# Fitting a minibinder to the acidic and nonpolar surface of Imm1

The site on Imm1, an immunity protein from Actinomycetes, posed a mixed chemical problem. Acidic side chains, which are costly to strip of water, lay among methionines, other nonpolar groups and exposed loop backbone, and a binder had to accommodate them all. The structures and binding changes described here were computed from modelled interfaces, not measured.

Target sequence: MTHGRVHAYYRSEHGDNPALLQSSSDVDAMVDALLASRPSENLAALHSLERPLMPAGVPDHELLVGARGDLQVGVLGYMDDGNWVSFDPSGGRGDASYSIMGNATEFPSHSELPITLVRQAVKEFLSSGGQRPTCIQWQEPEFW

Starting 65-residue minibinder: MVIKKENENLEVDMFSEDGGIFRLKIYYKEEKRNGFFIVPDKEAMLEVLGSKELVEALIDEYERQ

The predicted pose of the binder on its target:
Amino acid sequence: MTHGRVHAYYRSEHGDNPALLQSSSDVDAMVDALLASRPSENLAALHSLERPLMPAGVPDHELLVGARGDLQVGVLGYMDDGNWVSFDPSGGRGDASYSIMGNATEFPSHSELPITLVRQAVKEFLSSGGQRPTCIQWQEPEFW
Amino acid sequence: MVIKKENENLEVDMFSEDGGIFRLKIYYKEEKRNGFFIVPDKEAMLEVLGSKELVEALIDEYERQ
């Protein structure tokens, strides 16, 4: 059973009161919401509550999760002391933009994965206590 | 858009866009580690950064855009 504790930010009200993801179905509900969202609201920021905290209770990592309903694809960005972006070596689209409440983030070419892999990766992030998912491939962007 | 400010203890990147939520990447110079914070309001930003001057520098530059 996939289980964990993750705060997710993808709607304006989440700034004060983030969504709590604890199960695989919670992950799927968030991804479904992103797939149904306008391009200005199709990216979420996630923090696992199971990692050590920096001063003032600040998370030491961030996972970005984007989804596009029209194409049934999405992206992942993982940051800690390094930076990684999802990678599909067979992918065909160039750079793509995903936004968290109007805050656009550019993802490099070959970043987009089938949404089923996006769901799987986020569930791994949840169950691993905030580790970088291993079920997908990653690239290290030069400027991101 | 990214706004970068620092003081003796911290380097802060603030990611913002019109109508969007503010996201911070905070480099703690002593620890040599990064933190990541989603900003709900200015009071929370001040609490997290611990420097009124740093917060004002970030907000003033944002408002000049």

Each mutant was made from, and ranked against, the best design so far, called the baseline. All swaps were in the binder.

## The second and fourth strands

S16->P/E17->L changed the binder's second strand, where S16 grazed target N103 and E17 lay against G102 and N103. The predicted consequence for complex formation was a loss, and the baseline stayed. The binder docked differently, with L17 against target G15 and M101 and P16 lacking a steady partner. Neither swap could be blamed alone.

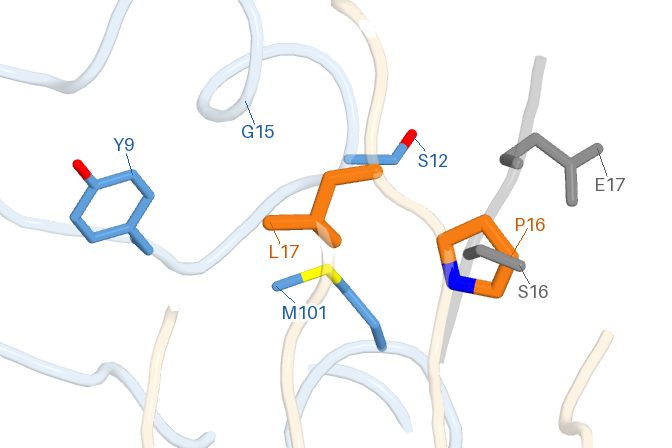
S16->P/E17->L near target Y9, S12, G15 and M101, with the old binder laid onto the new pose (old side chains gray, new ones orange, target residues blue). Dashes in these pictures mark polar contacts in a single prediction; the text goes by what most predictions agree on, which may be fewer bonds.

R33->V replaced a fourth-strand arginine that rested on target M54 and formed salt bridges with D60 and D81, though near the like-charged R51. The model indicated greatly impaired binding, and the swap was dropped. Valine kept only the M54 contact, and binder E31 lost its own contact with that methionine. The missing salt bridges were the likely cost.

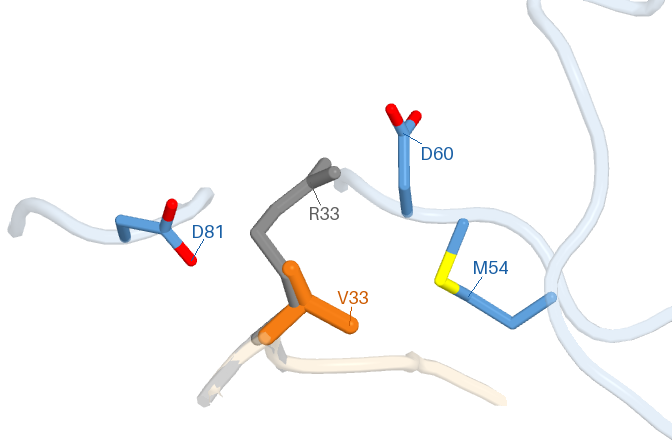
R33->V beside target M54, D60 and D81.

F37->A trimmed a fourth-strand ring that leaned on target V58. With alanine in place, predicted affinity rose, and this mutant became the baseline. A37 still reached V58, while binder R33 added packing against target D81 and binder E31 left target M54. The smaller side chain may have let the strand settle more comfortably.

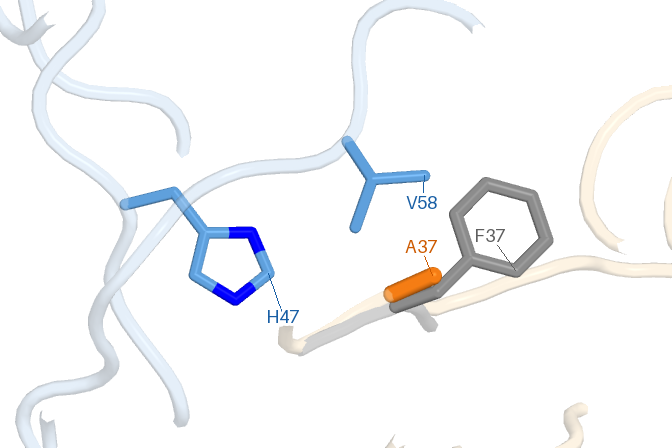
F37->A with target H47 and V58.

R33->Y exchanged the arginine that bridged target D60 and D81 and lay against M54 and D81. The computed result was a loss, so arginine stayed. Tyrosine preserved the packing but neither salt bridge. Together with the valine result, this suggested that bulk could not substitute for positive charge here.

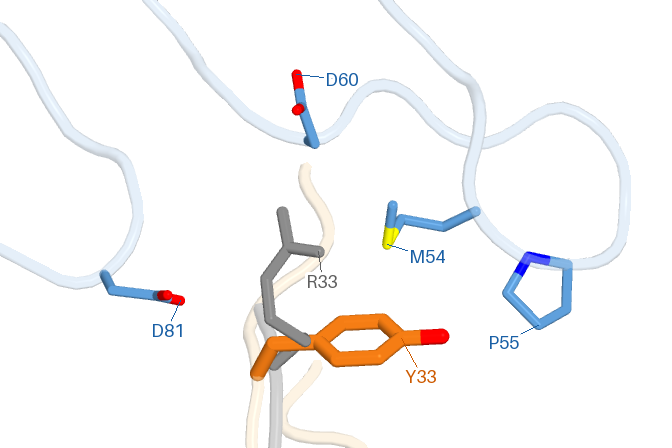
R33->Y among target M54, P55, D60 and D81.

F36->W enlarged a fourth-strand ring nestled among target D60, H61, E62, M79 and D80, at a position whose backbone hydrogen-bonded to that of P59. It made essentially no difference to modelled binding and was not kept. Tryptophan retained the backbone bond and much of the packing, trading close contact with D60 and D80 for a hydrogen bond to the D80 backbone.

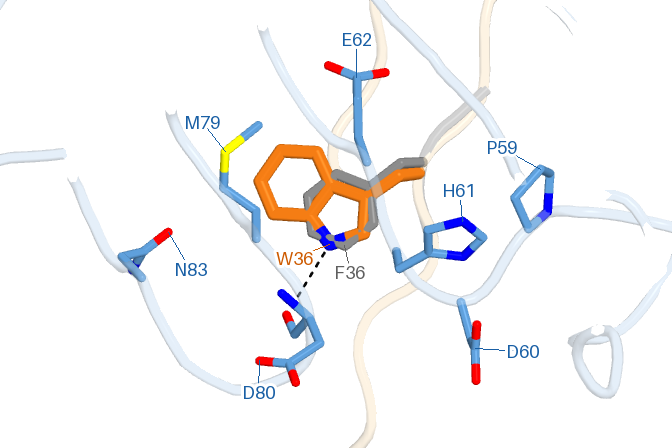
F36->W surrounded by target P59, D60, H61, E62, M79 and D80.

## Around the target's M54 to H61 loop

V48->M lengthened a helix residue that touched target V58. With methionine there, predicted affinity held, as did the baseline. The longer side chain found only the same partner. Elsewhere, binder G19 gained a backbone hydrogen bond to target M101 and binder I21 met target I100, without evident benefit.

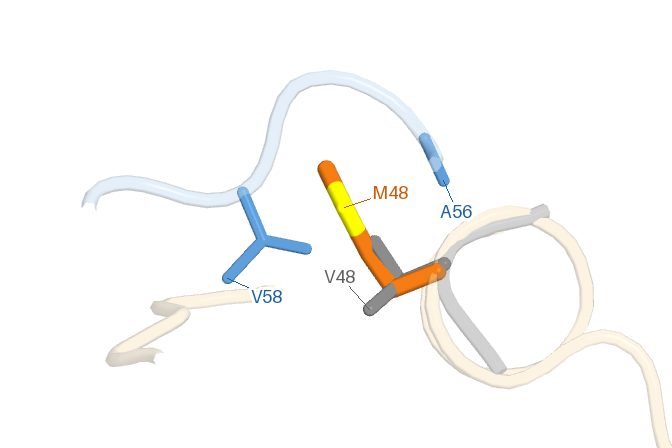
V48->M near target A56 and V58.

E31->M/G35->K altered a loop glutamate that brushed target P55 and a fourth-strand glycine in faint contact with M54, V58, P59 and D60. The predicted effect on binding was a large loss, and the pair was discarded. No reliable docking emerged, so no new contacts could be read. Lysine may have crowded the target loop where glycine left room, but the swaps were not tested separately.

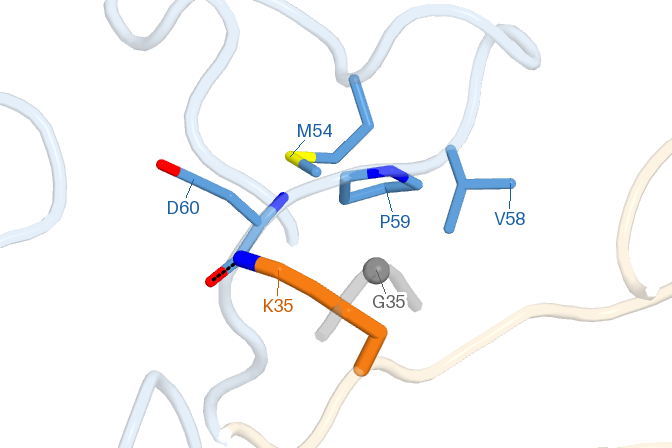
G35->K with target M54, V58, P59 and D60.

## Across the sheet and its flanking loops

I21->H/N34->R changed a third-strand isoleucine touching target M101 and a fourth-strand asparagine hydrogen-bonded to D80 and D81. The pair left expected binding about the same and was not adopted. H21 lay against target G15, while R34 kept the old bonds and added others to the G82 backbone and N83. Binder residues 16 to 18 also gained contacts with target M101 and N103. The new polar bonds may only have repaid the cost of displacing water.

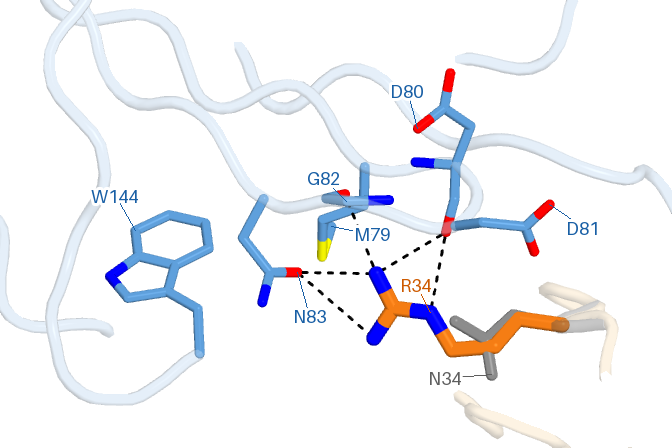
N34->R beside target D80, D81, G82 and N83.

I38->T/V48->I altered a fourth-strand contact with target Y9 and H47 and the helix contact with V58. With both swaps in, computed affinity held, and the baseline stood. T38 kept Y9 but lost H47, I48 still met V58, and the backbone of binder M1 gained a bond to target N103. Both positions appeared to tolerate modest changes.

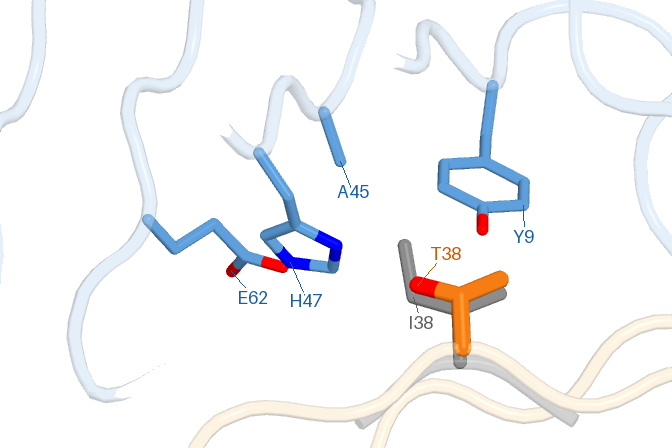
I38->T near target Y9, A45, H47 and E62.

M1->D replaced the binder's first residue, which only skimmed target N103. The predicted consequence was no real difference, so methionine remained. Aspartate found no lasting partner, probably explaining the indifference, although binder S16 and D18 gained backbone bonds to target N103 and M101, respectively.

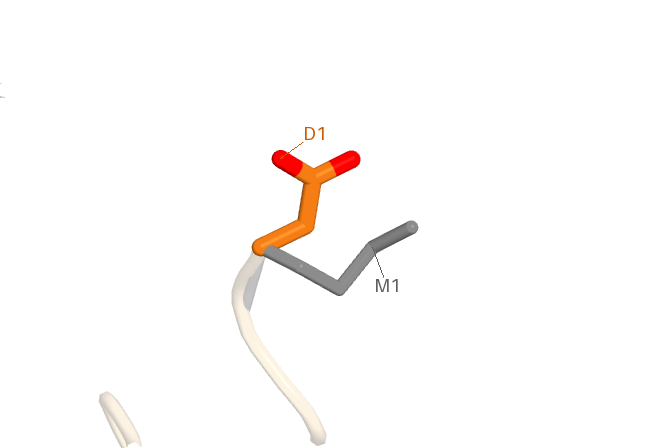
M1->D, with no target residue close enough to draw.

P40->S changed a loop proline resting on target G15 and D16. It did not appreciably alter modelled binding and was set aside. Serine stayed against G15 and hydrogen-bonded to D16, plausibly an even trade of packing for a polar bond.

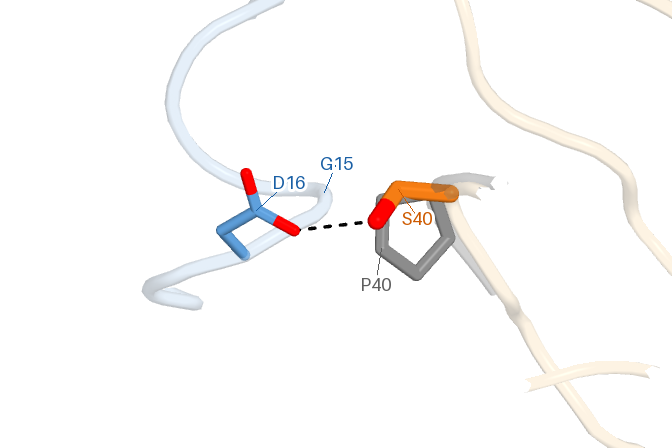
P40->S beside target G15 and D16.

E31->L replaced the loop glutamate that brushed target P55. With leucine in the binder, predicted affinity rose, and the swap joined F37->A in the baseline. L31 settled against P55, and the backbones of binder M1 and F36 gained hydrogen bonds to target N103 and H47, respectively. A nonpolar side chain probably suited the proline ring better than a carboxylate did.

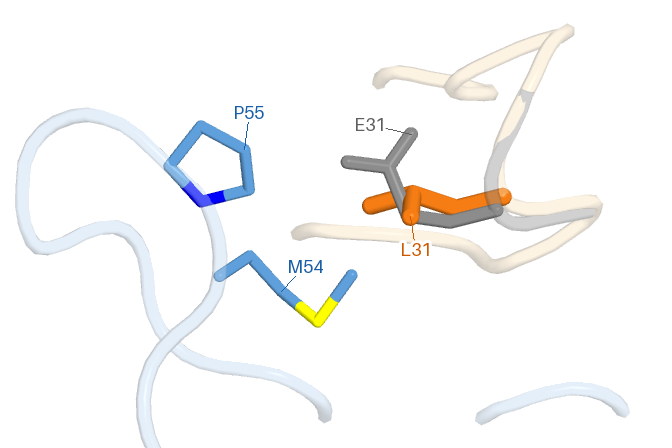
E31->L next to target M54 and P55.

## The target's I100 to N103 stretch and the middle of the site

S16->P/E17->L was now applied to the baseline carrying A37 and L31, where S16 still grazed target N103 and E17 lay against G102 and N103. The predicted consequence for complex formation was a gain, and both swaps were carried forward. The P16 backbone bonded to N103, and L17 nestled against I100, M101 and N103. Binder D18 gained packing against target M101, while binder I21 moved from M101 to S12 and G15. Binder R23 lost touch with target I100, and binder F36 lost its bond to H47.

Covering the nonpolar I100 and M101 was a plausible benefit, though neither swap was isolated. The same pair had ranked worse in the starting design, with a different docking, so its value apparently depended on the rest of the binder.

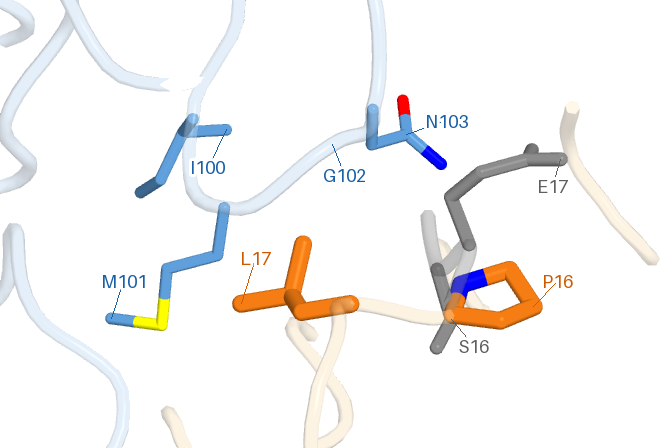
S16->P/E17->L with target I100, M101, G102 and N103.

I21->R/F36->W changed the isoleucine now against target S12 and G15, and the ring among D60, H61, E62, M79 and D80. The pair made little difference to predicted binding and was not retained. R21 bonded to the target S12 backbone and formed a salt bridge with D16, while W36 kept phenylalanine's contacts. Binder D18 gained bonds to target S12 and G102, but binder L17 lost N103 and binder N34 lost its bond to D80, so gains and losses may have cancelled.

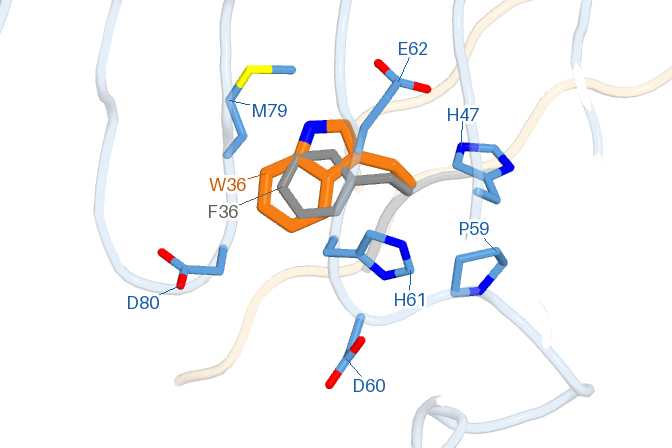
F36->W amid target H47, P59, D60, H61, E62, M79 and D80.

K25->H replaced a third-strand lysine that scarcely reached target N83. With histidine there, expected affinity held, and the baseline was unchanged. H25 hydrogen-bonded to target E62, perhaps adding little because binder R23 already paired with that carboxylate.

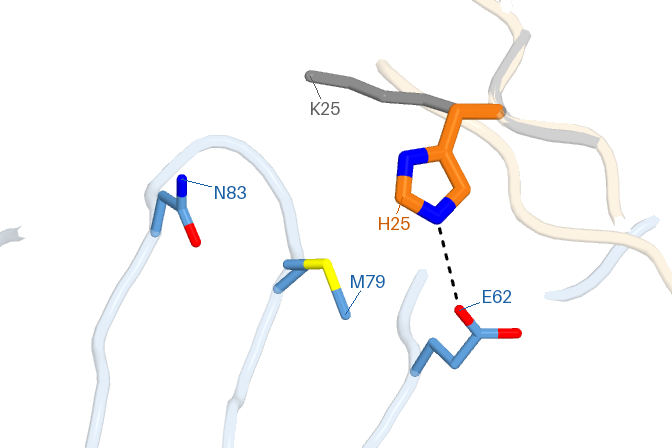
K25->H near target E62, M79 and N83.

## The flanks at target D16 and P55

L31->E/P40->K changed the leucine on target P55 and the proline on G15 and D16. The computed outcome was no clear difference, so L31 and P40 stayed. E31 made only glancing contact with P55, whereas K40 kept proline's partners and added a salt bridge to D16. Binder D41 also no longer sat near that like charge. Since leucine had earlier beaten glutamate, better charge pairing may have offset its removal, but K40 was never tested alone.

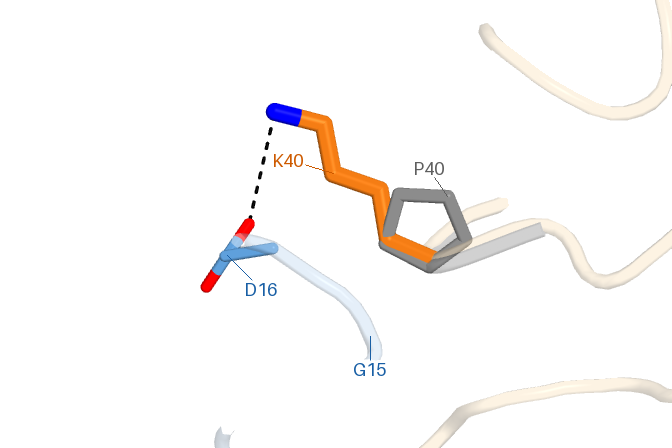
P40->K beside target G15 and D16.

Y28->Q removed a third-strand ring lying on target M54 and P55. Modelled binding was about the same, and tyrosine was kept. Glutamine hardly reached either residue, and the contacts did not explain why the lost packing cost so little.

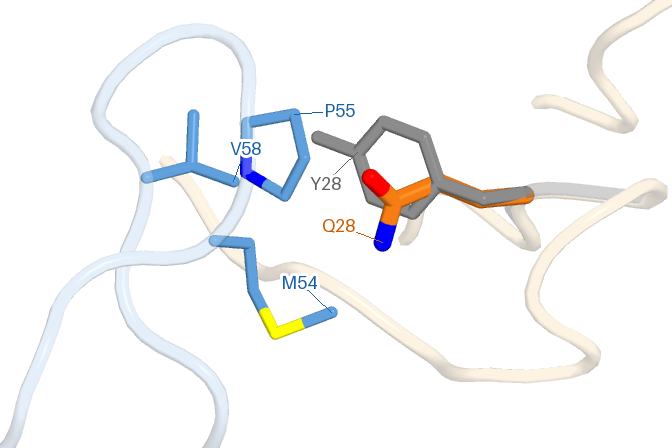
Y28->Q near target M54, P55 and V58.

D41->N neutralized a loop aspartate close to the negatively charged target D16. With asparagine in place, predicted affinity held, and the swap was not adopted. N41 had no steady target contact. The repulsion it removed had probably been weak, perhaps screened by water.

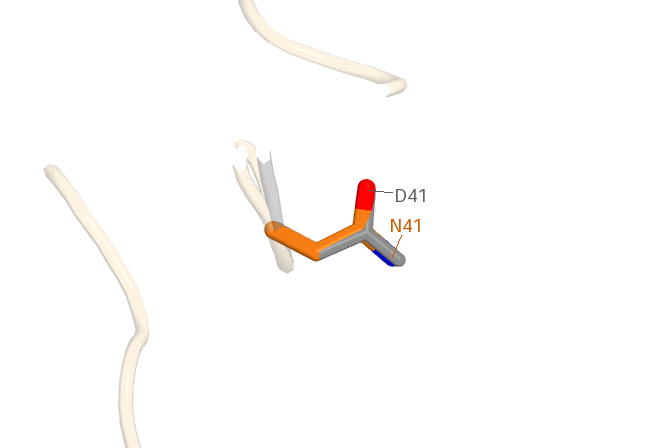
D41->N, with no target residue near enough to be shown.

## What Imm1 wanted from a binder

The best design overall was S16->P/E17->L/E31->L/F37->A. Its predicted binding ranked far above that of the start, and its interface was modelled with confidence.

Final sequence: MVIKKENENLEVDMFPLDGGIFRLKIYYKELKRNGFAIVPDKEAMLEVLGSKELVEALIDEYERQ

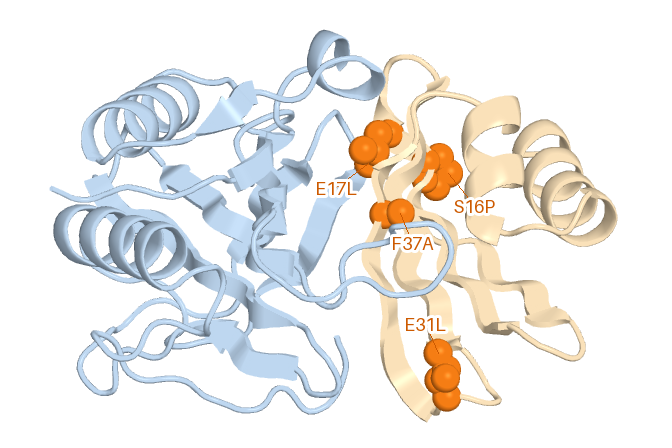
The whole final complex, with the target pale blue, the binder pale orange and the side chains that differ from the start as orange spheres.

The predictions favored a fourth strand with arginine at 33 to pair with target D60 and D81, and a small alanine at 37 against V58. Between them, N34 hydrogen-bonded to target D80 and D81, and either phenylalanine or tryptophan at 36 covered H61, E62 and M79. Binder R23 bridged target E62 but was never varied. On the flanks, the predictions favored leucine at 31 against target P55 and, once A37 and L31 were present, proline at 16 with leucine at 17 along target I100 to N103.

They argued against an uncharged valine or tyrosine at 33, a bulky ring at 37, and methionine at 31 combined with lysine at 35, which left glycine the cautious choice at 35. Extra hydrogen bonds or salt bridges from binder positions 21, 25, 34 and 40 brought no net predicted gain in the mutants tried.